# Substitutions in a minibinder against cilia- and flagella-associated protein 298

The target is cilia- and flagella-associated protein 298.

Target sequence: MVRLHVKCGDESHFLFDTTVTTPTDVLIPQILEIYHARLKVFRICSAIEELAAHGTALPPNIVGLTDEQVEELKLVDEWGEICLPSGGFTLEKDPIGRRNGKKPNPNMVKVLLKTVSEAKDAISKNLAQSGTPLTFSVVKEQLSLLSGAVTIVYPMSLPPHDPIRMEFEGREELEGTHDSLAVMSEAQLWFCGKEITPQKLLSDFTGKNDKTKVVVKLSKKGNGPPGREPVLSEDDRKELMLHAYRKQQEAKVSTKTLYLTYAPS

Starting binder sequence: DDDDDEDERDYREFKELLQEIQELVAELGDLYADDDDEETPKRIRRLIRRILRLVERARRLRARLLARRRRRRRGDDDDDDDD

Folding the sequences together gives this model.
């Protein structure tokens, strides 16, 4: 069993256990799947923190408008009147203007934030430091737990335009182009300055010793070999996350908008 | 008729489920506030599972209520409220 330490630049992400006889056609998608799903968990966690602070997302025709502009245009957040948190809310205006300000009560906030904290810990880069590999199953479990927490607080669901709901439904609305790292042509794996290309075995790059730990690096296509590559800045990390987010797989947007508008609270 | 009777029973159960969910979520919040007890993590997990089962049942009842309302709307040429 060879252990791959997956990094972007100098930033550690996770450990992945495999064999040196694994075809690279299988290996590359497996690593990208975990990487993409892990980023998805972090995006969802960040959005849930915003949900806990400021309530559900405003519809696209309201987002970014001032209170004066909303009032002048007579715009109404109809979904925000239906998709209410269990147990009531208080008004906590979102200074950025992305959310409707209907903050859940403190107990509901605790449910959301505790689940976020535990999900981040379960997929943390600290697992790599402790020698624990990350599997897709663990990442999927965190998505399920986060979905459950949101379901507990919002029993009648979030509005269909809420980024959290879009993430759970896998909708493509937030995927702008095919620039996502989940697309193999847009992401490269590297070992010791050599690109791990398809249609080979992992042993063609790492050798046949299957009791070793090696570093593999993810990079965006066109950044060149990572041997002495620049460390990814926070802006580069954001861009990688945005690419993955925007190229979300098959967002089967099946929005049953009509019956969601009957959610009593 | 039969749809009206089912609708009334389903709506009553739906309301009772929402009340029970709110009570259990309040209990969950209290447990998160007191996390020094060794038994608390097990109680939290058990309570979360209970709540999620109730939410799923409530969502199914809501879906049934909305489906019946759509049938009546089509069948009655009705005076339907928005949604």
């Amino acid at each position: 069993m060879v252990r791959l330490h997956v990094k972007c630049g100098d930033e550690s992400h996770f450990l992945f256990d495999t064999t040196v006889t694994t075809p690279t056609d299988v290996l590359i998608p497996q690593i990208l799947e975990i990487y993409h799903a892990r980023l998805k968990v972090f995006r969802i966690c960040s959005a849930i923190e915003e949900l806990a602070a400021h309530g559900t997302a405003l519809p696209p025709n309201i987002v970014g408008l001032t209170d004066e502009q909303v009032e002048e245009l007579k715009l109404v957040d109809e979904w925000g009147e239906i998709c209410l948190p269990s147990g009531g809310f208080t008004l906590e205006k979102d200074p950025i203007g992305r959310r409707n300000g209907k903050k859940p009560n403190p107990n509901m906030v605790k449910v959301l934030l505790k689940t976020v904290s535990e999900a981040k810990d379960a997929i943390s880069k600290n697992l790599a430091q402790s020698g624990t590999p990350l599997t897709f199953s663990v990442v999927k479990e965190q998505l399920s737990l986060l979905s459950g927490a949101v379901t507990i607080v919002y029993p009648m669901s979030l509005p269909p335009h809420d980024p959290i709901r879009m993430e759970f439904e896998g909708r493509e609305e937030l995927e702008g182009t095919h620039d996502s790292l989940a697309v193999m042509s847009e992401a490269q794996l590297w070992f010791c300055g050599k690109e791990i290309t398809p249609q080979k075995l992992l042993s063609d790059f790492t050798g046949k010793n299957d009791k070793t730990k090696v570093v593999v690096k993810l990079s965006k296509k066109g950044n060149g070999p990572p041997g002495r590559e620049p460390v990814l800045s926070e802006d580069d990390r954001k861009e990688l996350m945005l690419h993955a987010y925007r190229k979300q797989q098959e967002a089967k947007v099946s929005t049953k908008t009509l019956y969601l508008t009957y959610a009593p609270s | 008729d039969d749809d009206d009777d089912e609708d009334e029973r389903d709506y009553r159960e739906f309301k009772e489920l929402l009340q029970e969910i709110q009570e259990l979520v309040a209990e969950l919040g209290d447990l998160y506030a007191d996390d020094d007890d060794e038994e608390t993590p097990k109680r939290i997990r058990r309570l979360i599972r209970r709540i999620l089962r109730l939410v799923e049942r409530a969502r199914r009842l809501r879906a049934r209520l909305l489906a019946r309302r759509r049938r009546r709307r089509r069948g009655d040429d009705d005076d339907d409220d928005d949604d």

All structures and outcomes below are computed predictions, untested by experiment.

## 1. L28I/L52M

Binder Leu28 (helix 1) and Leu52 (helix 2) have no assignable contacts, because the starting design, the first baseline, cannot be placed reliably on the target. The mutant's predicted binding is weaker than the baseline's. Its placement is also uncertain, so no contact explains the loss.

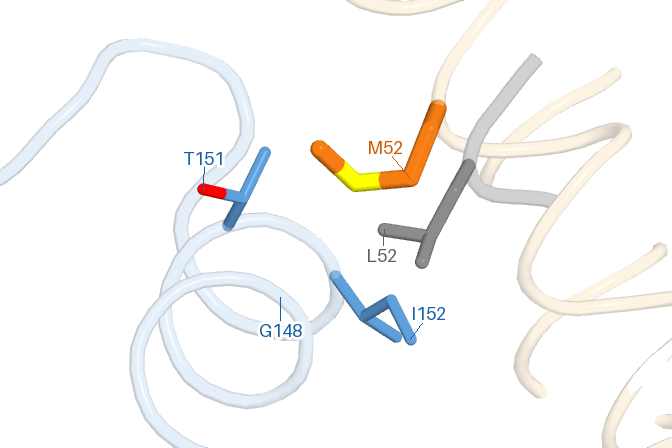
L52M beside target Gly148, Thr151 and Ile152, with the old side chain gray, the new one orange and target residues blue. The close-ups each come from a single predicted structure, whose polar contacts are dashed; the discussion ignores those that don't recur across predictions.

## 2. Y32V/D80A

Binder Tyr32 (helix 1) and Asp80 (terminal loop) likewise lack known partners. The pair is predicted to weaken the interaction. An aromatic ring and a negative charge are removed, but the complex stays undefined and the cause unclear.

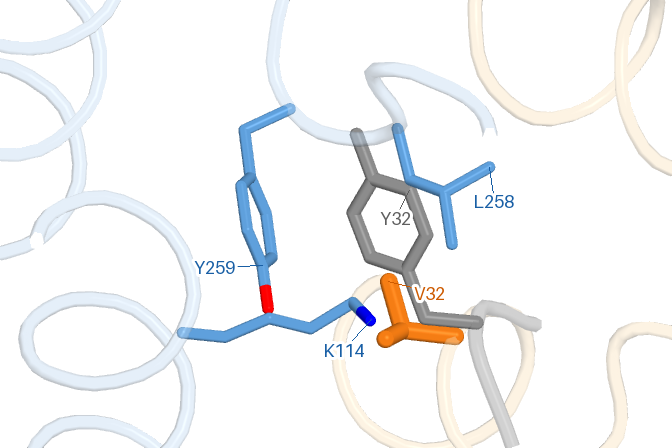
Y32V with target Lys114, Leu258 and Tyr259, the old binder overlaid on the new pose.

## 3. Y11Q/K15R

Binder Tyr11 and Lys15 lie early in helix 1, with no established contacts. The substitutions are favorable for predicted binding, and the mutant becomes the baseline. The binder now adopts a defined position, yet neither Gln11 nor Arg15 consistently touches the target, so the benefit may be indirect.

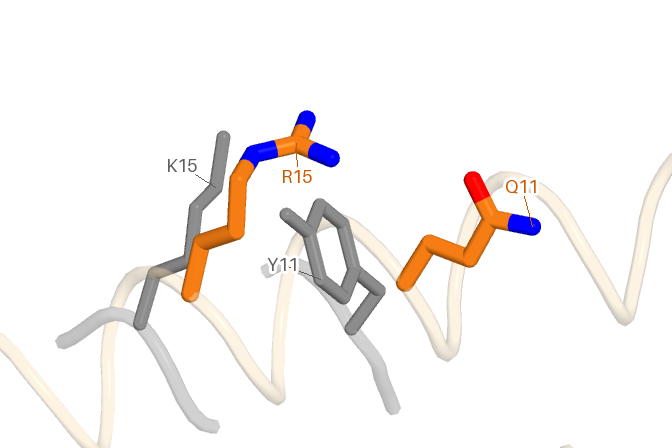
Y11Q/K15R, with no target residue near enough to draw.

## 4. L28Y/A58Y

Binder Leu28 rests against target Val111 and Ile152, while Ala58 in helix 2 grazes target Met156. With both substitutions, the complex is expected to form far less readily. The binder loses its defined position, perhaps because one or both tyrosines are too bulky.

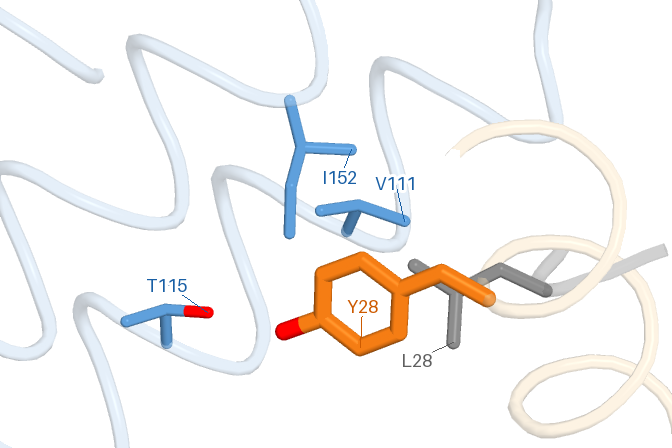
L28Y with target Val111, Thr115 and Ile152.

## 5. L28M/V55I

Binder Leu28 contacts target Val111 and Ile152, and Val55 in helix 2 contacts target Thr151 and Pro155. Predicted binding is on par with the baseline, which is retained. Met28 keeps only Ile152, while Ile55 keeps both partners. These nonpolar sites appear to tolerate modest changes in shape.

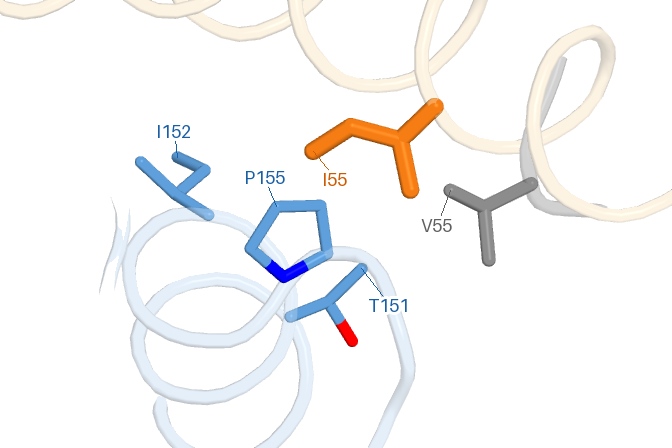
V55I with target Thr151, Ile152 and Pro155.

## 6. R59Y/R62M

In binder helix 2, Arg59 hydrogen-bonds to the backbone of target Pro155, and Arg62 brushes target Ile82 and Met156. The pair greatly weakens the modelled interaction. No reliable placement remains. Losing the Arg59 bond is a plausible cause, though the two effects cannot be separated.

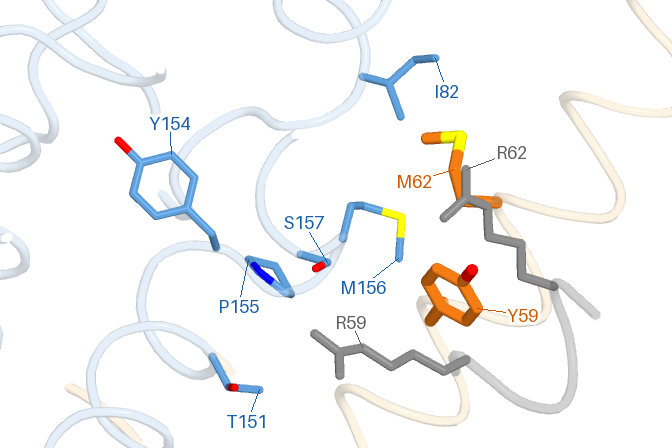
R59Y/R62M with target Ile82, Thr151 and Tyr154 through Ser157.

## 7. I51Y

Binder Ile51 in helix 2 lies against target Ile152. Tyrosine here is strongly unfavorable for predicted binding. The complex becomes ill-defined, suggesting that a large ring with a polar hydroxyl cannot replace the compact contact between two isoleucines.

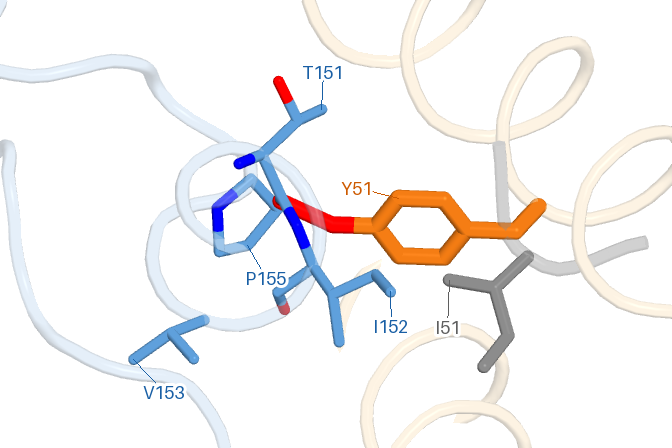
I51Y with target Thr151, Ile152, Val153 and Pro155.

## 8. A58M/R59L

Binder Ala58 lightly touches target Met156, and Arg59 bonds to the target Pro155 backbone. The mutant complex is predicted to form much less readily. Its geometry is unresolved. Leucine's side chain cannot donate a hydrogen bond, and methionine may crowd position 58; either could be responsible.

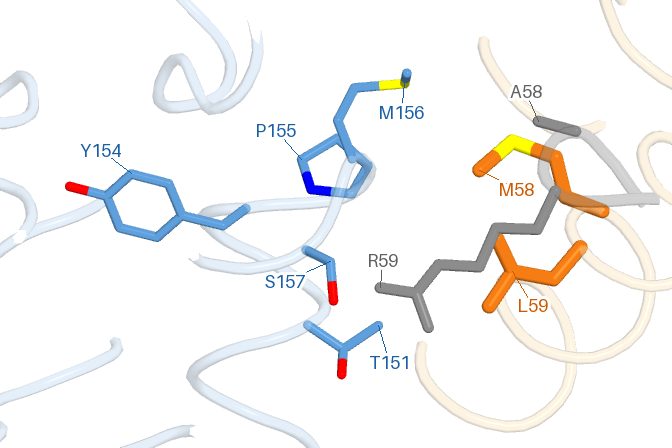
A58M/R59L with target Thr151 and Tyr154 through Ser157.

## 9. R62F

Binder Arg62 makes only glancing contact with target Ile82 and Met156. The mutant's computed binding is far stronger, and it becomes the baseline. Phe62 nestles against target Met156, Thr255, Leu258 and Tyr259, a largely nonpolar group that probably suits a ring better than a charge.

The binder also shifts. Its Gln22 gains a hydrogen bond to target Ser86, its Val25 trades target Ile152 for Asn107, and its Leu28 leaves target Val111 and Ile152.

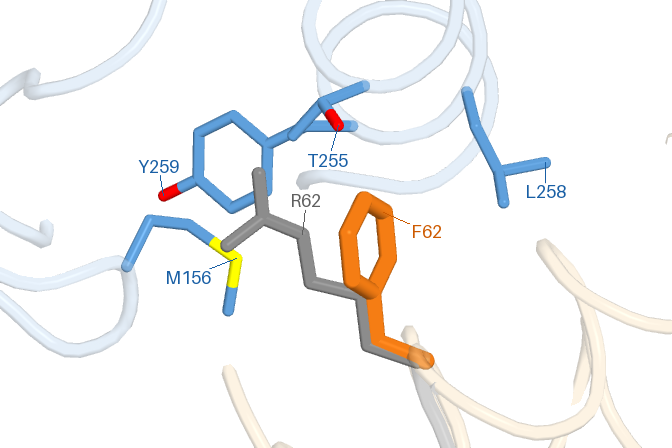
R62F with target Met156, Thr255, Leu258 and Tyr259, the old binder overlaid on the new pose.

## 10. Q19V/Y32L

In binder helix 1, Gln19 has no persistent partner, while Tyr32 lies against target Lys110 and Lys114. The substitutions sharply weaken the predicted interaction. The binder can no longer be placed with confidence. Leucine may cover the lysines' hydrocarbon stems less well than a ring, or valine may destabilize the helix.

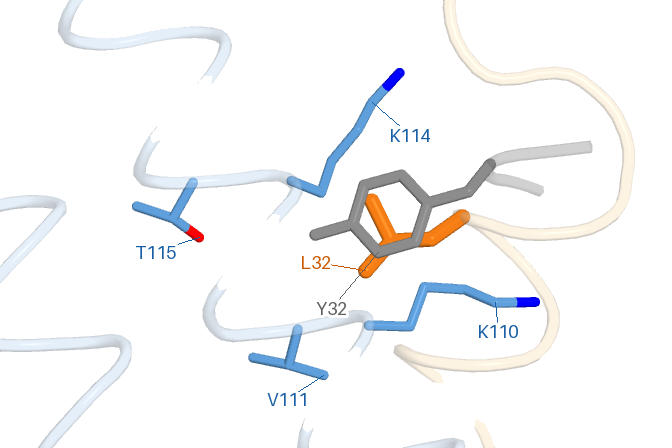
Y32L with target Lys110, Val111, Lys114 and Thr115.

## 11. F62I/R73S

Binder Phe62 contacts target Met156, Thr255, Leu258 and Tyr259, and Arg73, late in helix 2, hydrogen-bonds to target Ser254. The pair is unfavorable for modelled binding. Ile62 reaches only Met156, and Ser73 has no lasting contact. Both shorter side chains give up interactions, so both may contribute.

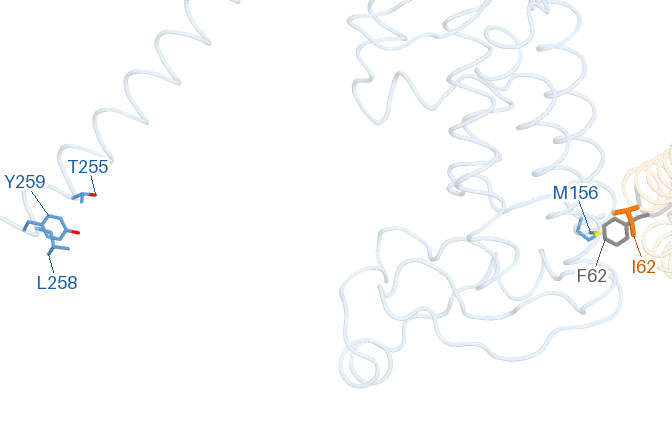
F62I with target Met156, Thr255, Leu258 and Tyr259.

## 12. A26L

Binder Ala26 in helix 1 just reaches target Asn107. With leucine here, the complex is expected to form far less readily. No dependable binding position emerges, suggesting too little room for a large nonpolar side chain beside this polar residue.

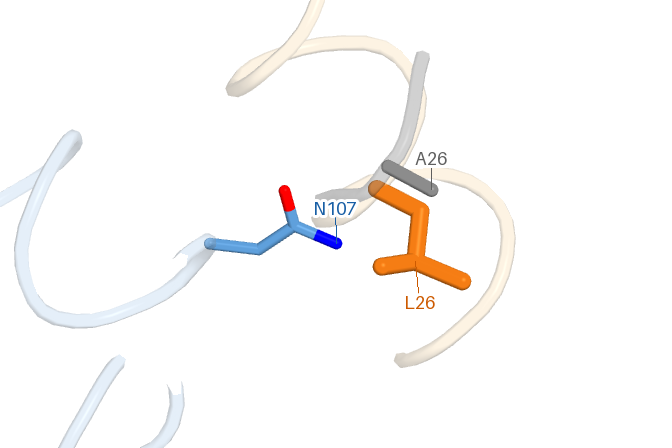
A26L with target Asn107, the mutant overlaid on the earlier design's pose.

## 13. L52Q/V55H

Binder Leu52 covers target Gly148, Thr151 and Ile152, and Val55 meets target Pro155. Predicted binding is much weaker than the baseline's. The binder sits differently, with Gln52 only skimming target Ser147. His55 hydrogen-bonds to the backbone of target Pro155 and Ser157 and leans on Met156 and Ser157. These polar gains apparently fail to offset the lost nonpolar packing.

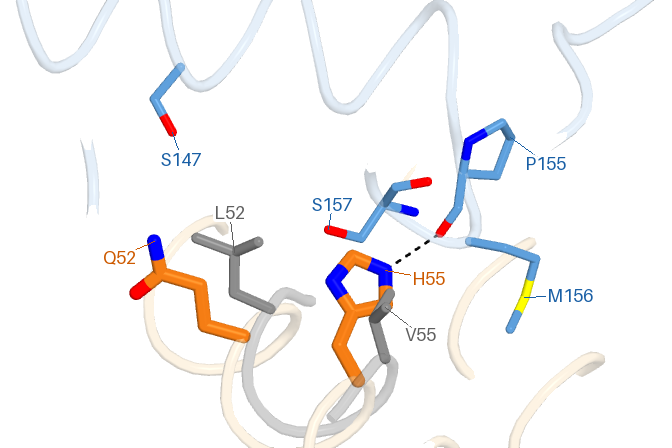
L52Q/V55H with target Ser147, Pro155, Met156 and Ser157, the old binder overlaid on the new pose.

## 14. R15K/F62R

Binder Arg15 now hydrogen-bonds to the backbone of target Tyr262, and Phe62 occupies its site beside target Met156. Restoring both starting residues greatly weakens the computed interaction. Lys15 holds no contact, and Arg62 only grazes target Ile82 and Met156. As the binder shifts, its Ile48 gains target Ile152, but its Gln22 and Val25 lose target Ser86 and Asn107, respectively. Given mutant 9, losing the ring is probably the main cause.

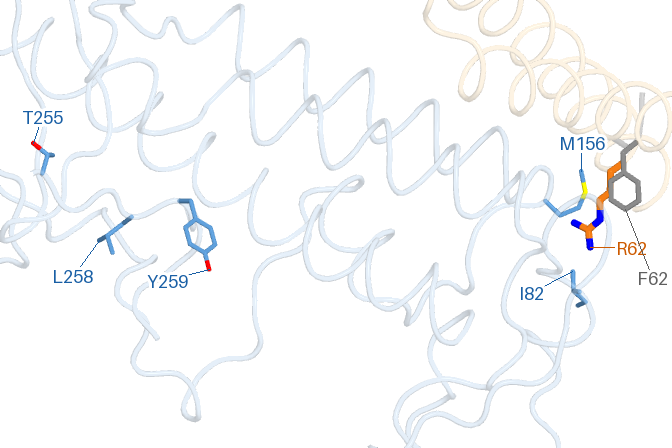
F62R with target Ile82, Met156, Thr255, Leu258 and Tyr259.

## 15. V25A/D30E

In binder helix 1, Val25 touches target Asn107 and Met108, while Asp30 has no regular partner. The pair is favorable for predicted binding and is carried into the baseline. Ala25 keeps Met108, and Glu30 hydrogen-bonds to Asn107. Binder Leu28 regains target Val111 and Ile152, and Ala33 meets target Lys110, although Gln22 loses its bond to target Ser86. Less bulk at 25 and more reach at 30 may together seat the helix better.

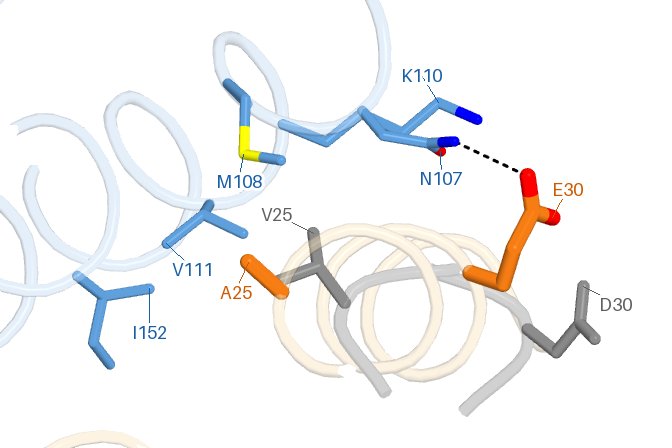
V25A/D30E with target Asn107, Met108, Lys110, Val111 and Ile152.

## 16. E30V/Y32V

Binder Glu30 bonds to target Asn107, and Tyr32 rests on target Val111 and Lys114. With two valines, the complex is predicted to form much less readily. Val30 has no stable contact, and Val32 touches target Lys110 and Lys114. Binder Asp35 gains a salt bridge to Lys114 and Arg59 presses against target Ser157, but these evidently do not compensate. The lost bond, the lost ring and valine's low helix propensity could all contribute.

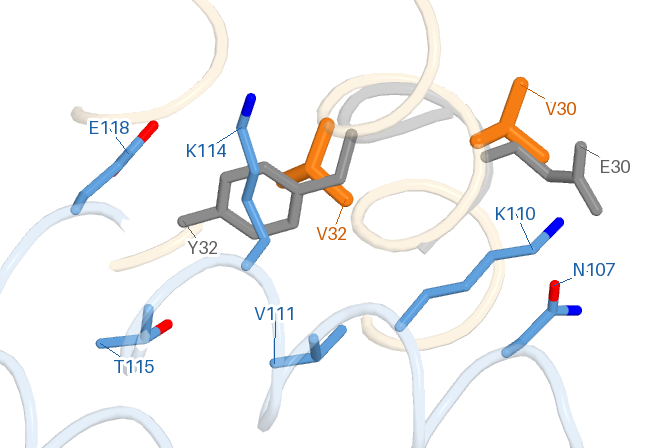
E30V/Y32V with target Asn107, Lys110, Val111, Lys114, Thr115 and Glu118.

## 17. L66E

Binder Leu66 in helix 2 has no sustained target contact. Predicted binding is on par with the baseline, which is retained. Glu66 also stays off the target, probably explaining why the charge is tolerated, while binder Arg59 gains packing against target Ser157.

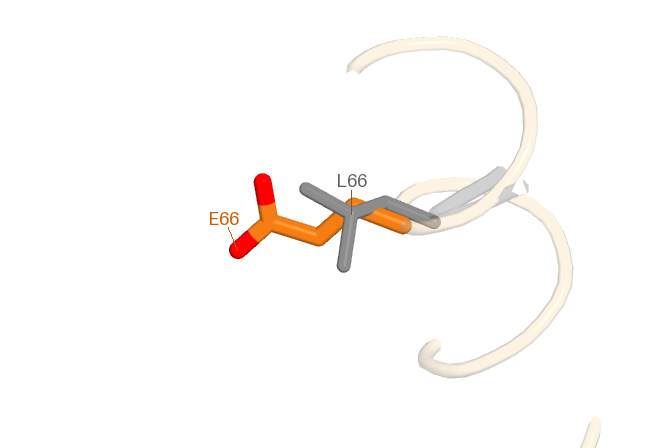
L66E, with no target residue near enough to draw.

## Final design and target preferences

The best design is mutant 15, carrying Y11Q/K15R/V25A/D30E/R62F. It has a confidently modelled interface and far stronger predicted binding than the starting design.

Final binder sequence: DDDDDEDERDQREFRELLQEIQELAAELGELYADDDDEETPKRIRRLIRRILRLVERARRLFARLLARRRRRRRGDDDDDDDD

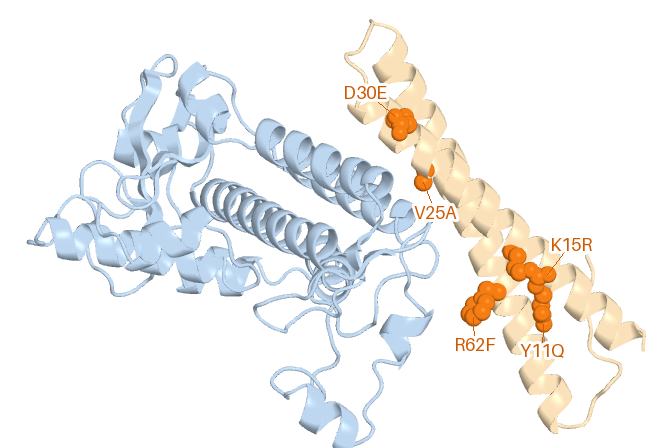
The final complex, with the target pale blue, the binder pale orange and side chains that differ from the start as orange spheres.

The predictions favor an aliphatic center, with binder Leu28, Ile48, Ile51 and Leu52 gathered around target Ile152, and Val55 on target Thr151 and Pro155. At the neighboring target loop, they favor a hydrogen-bond donor such as Arg59, which engages Ser157 and the Pro155 backbone, and an aromatic residue at binder position 62. Phe62 and binder Phe14 both contact target Met156, the only one of Phe62's earlier partners that persists in the final model.

Along binder helix 1, the favored arrangement has small residues at 25 and 26, Glu30 bonding to target Asn107, and the Tyr32 ring on target Val111 and Lys114. Binder Gln22 and Ala33 add contacts with target Gly87 and Lys110, respectively.

The clearest predicted liabilities are tyrosine at binder position 51, leucine at 26 and arginine at 62. On the weaker evidence of paired substitutions, designs should also avoid bulk at 58, tyrosine at 28, polar residues at 52 and 55, and the loss of Glu30, Tyr32 or Arg59.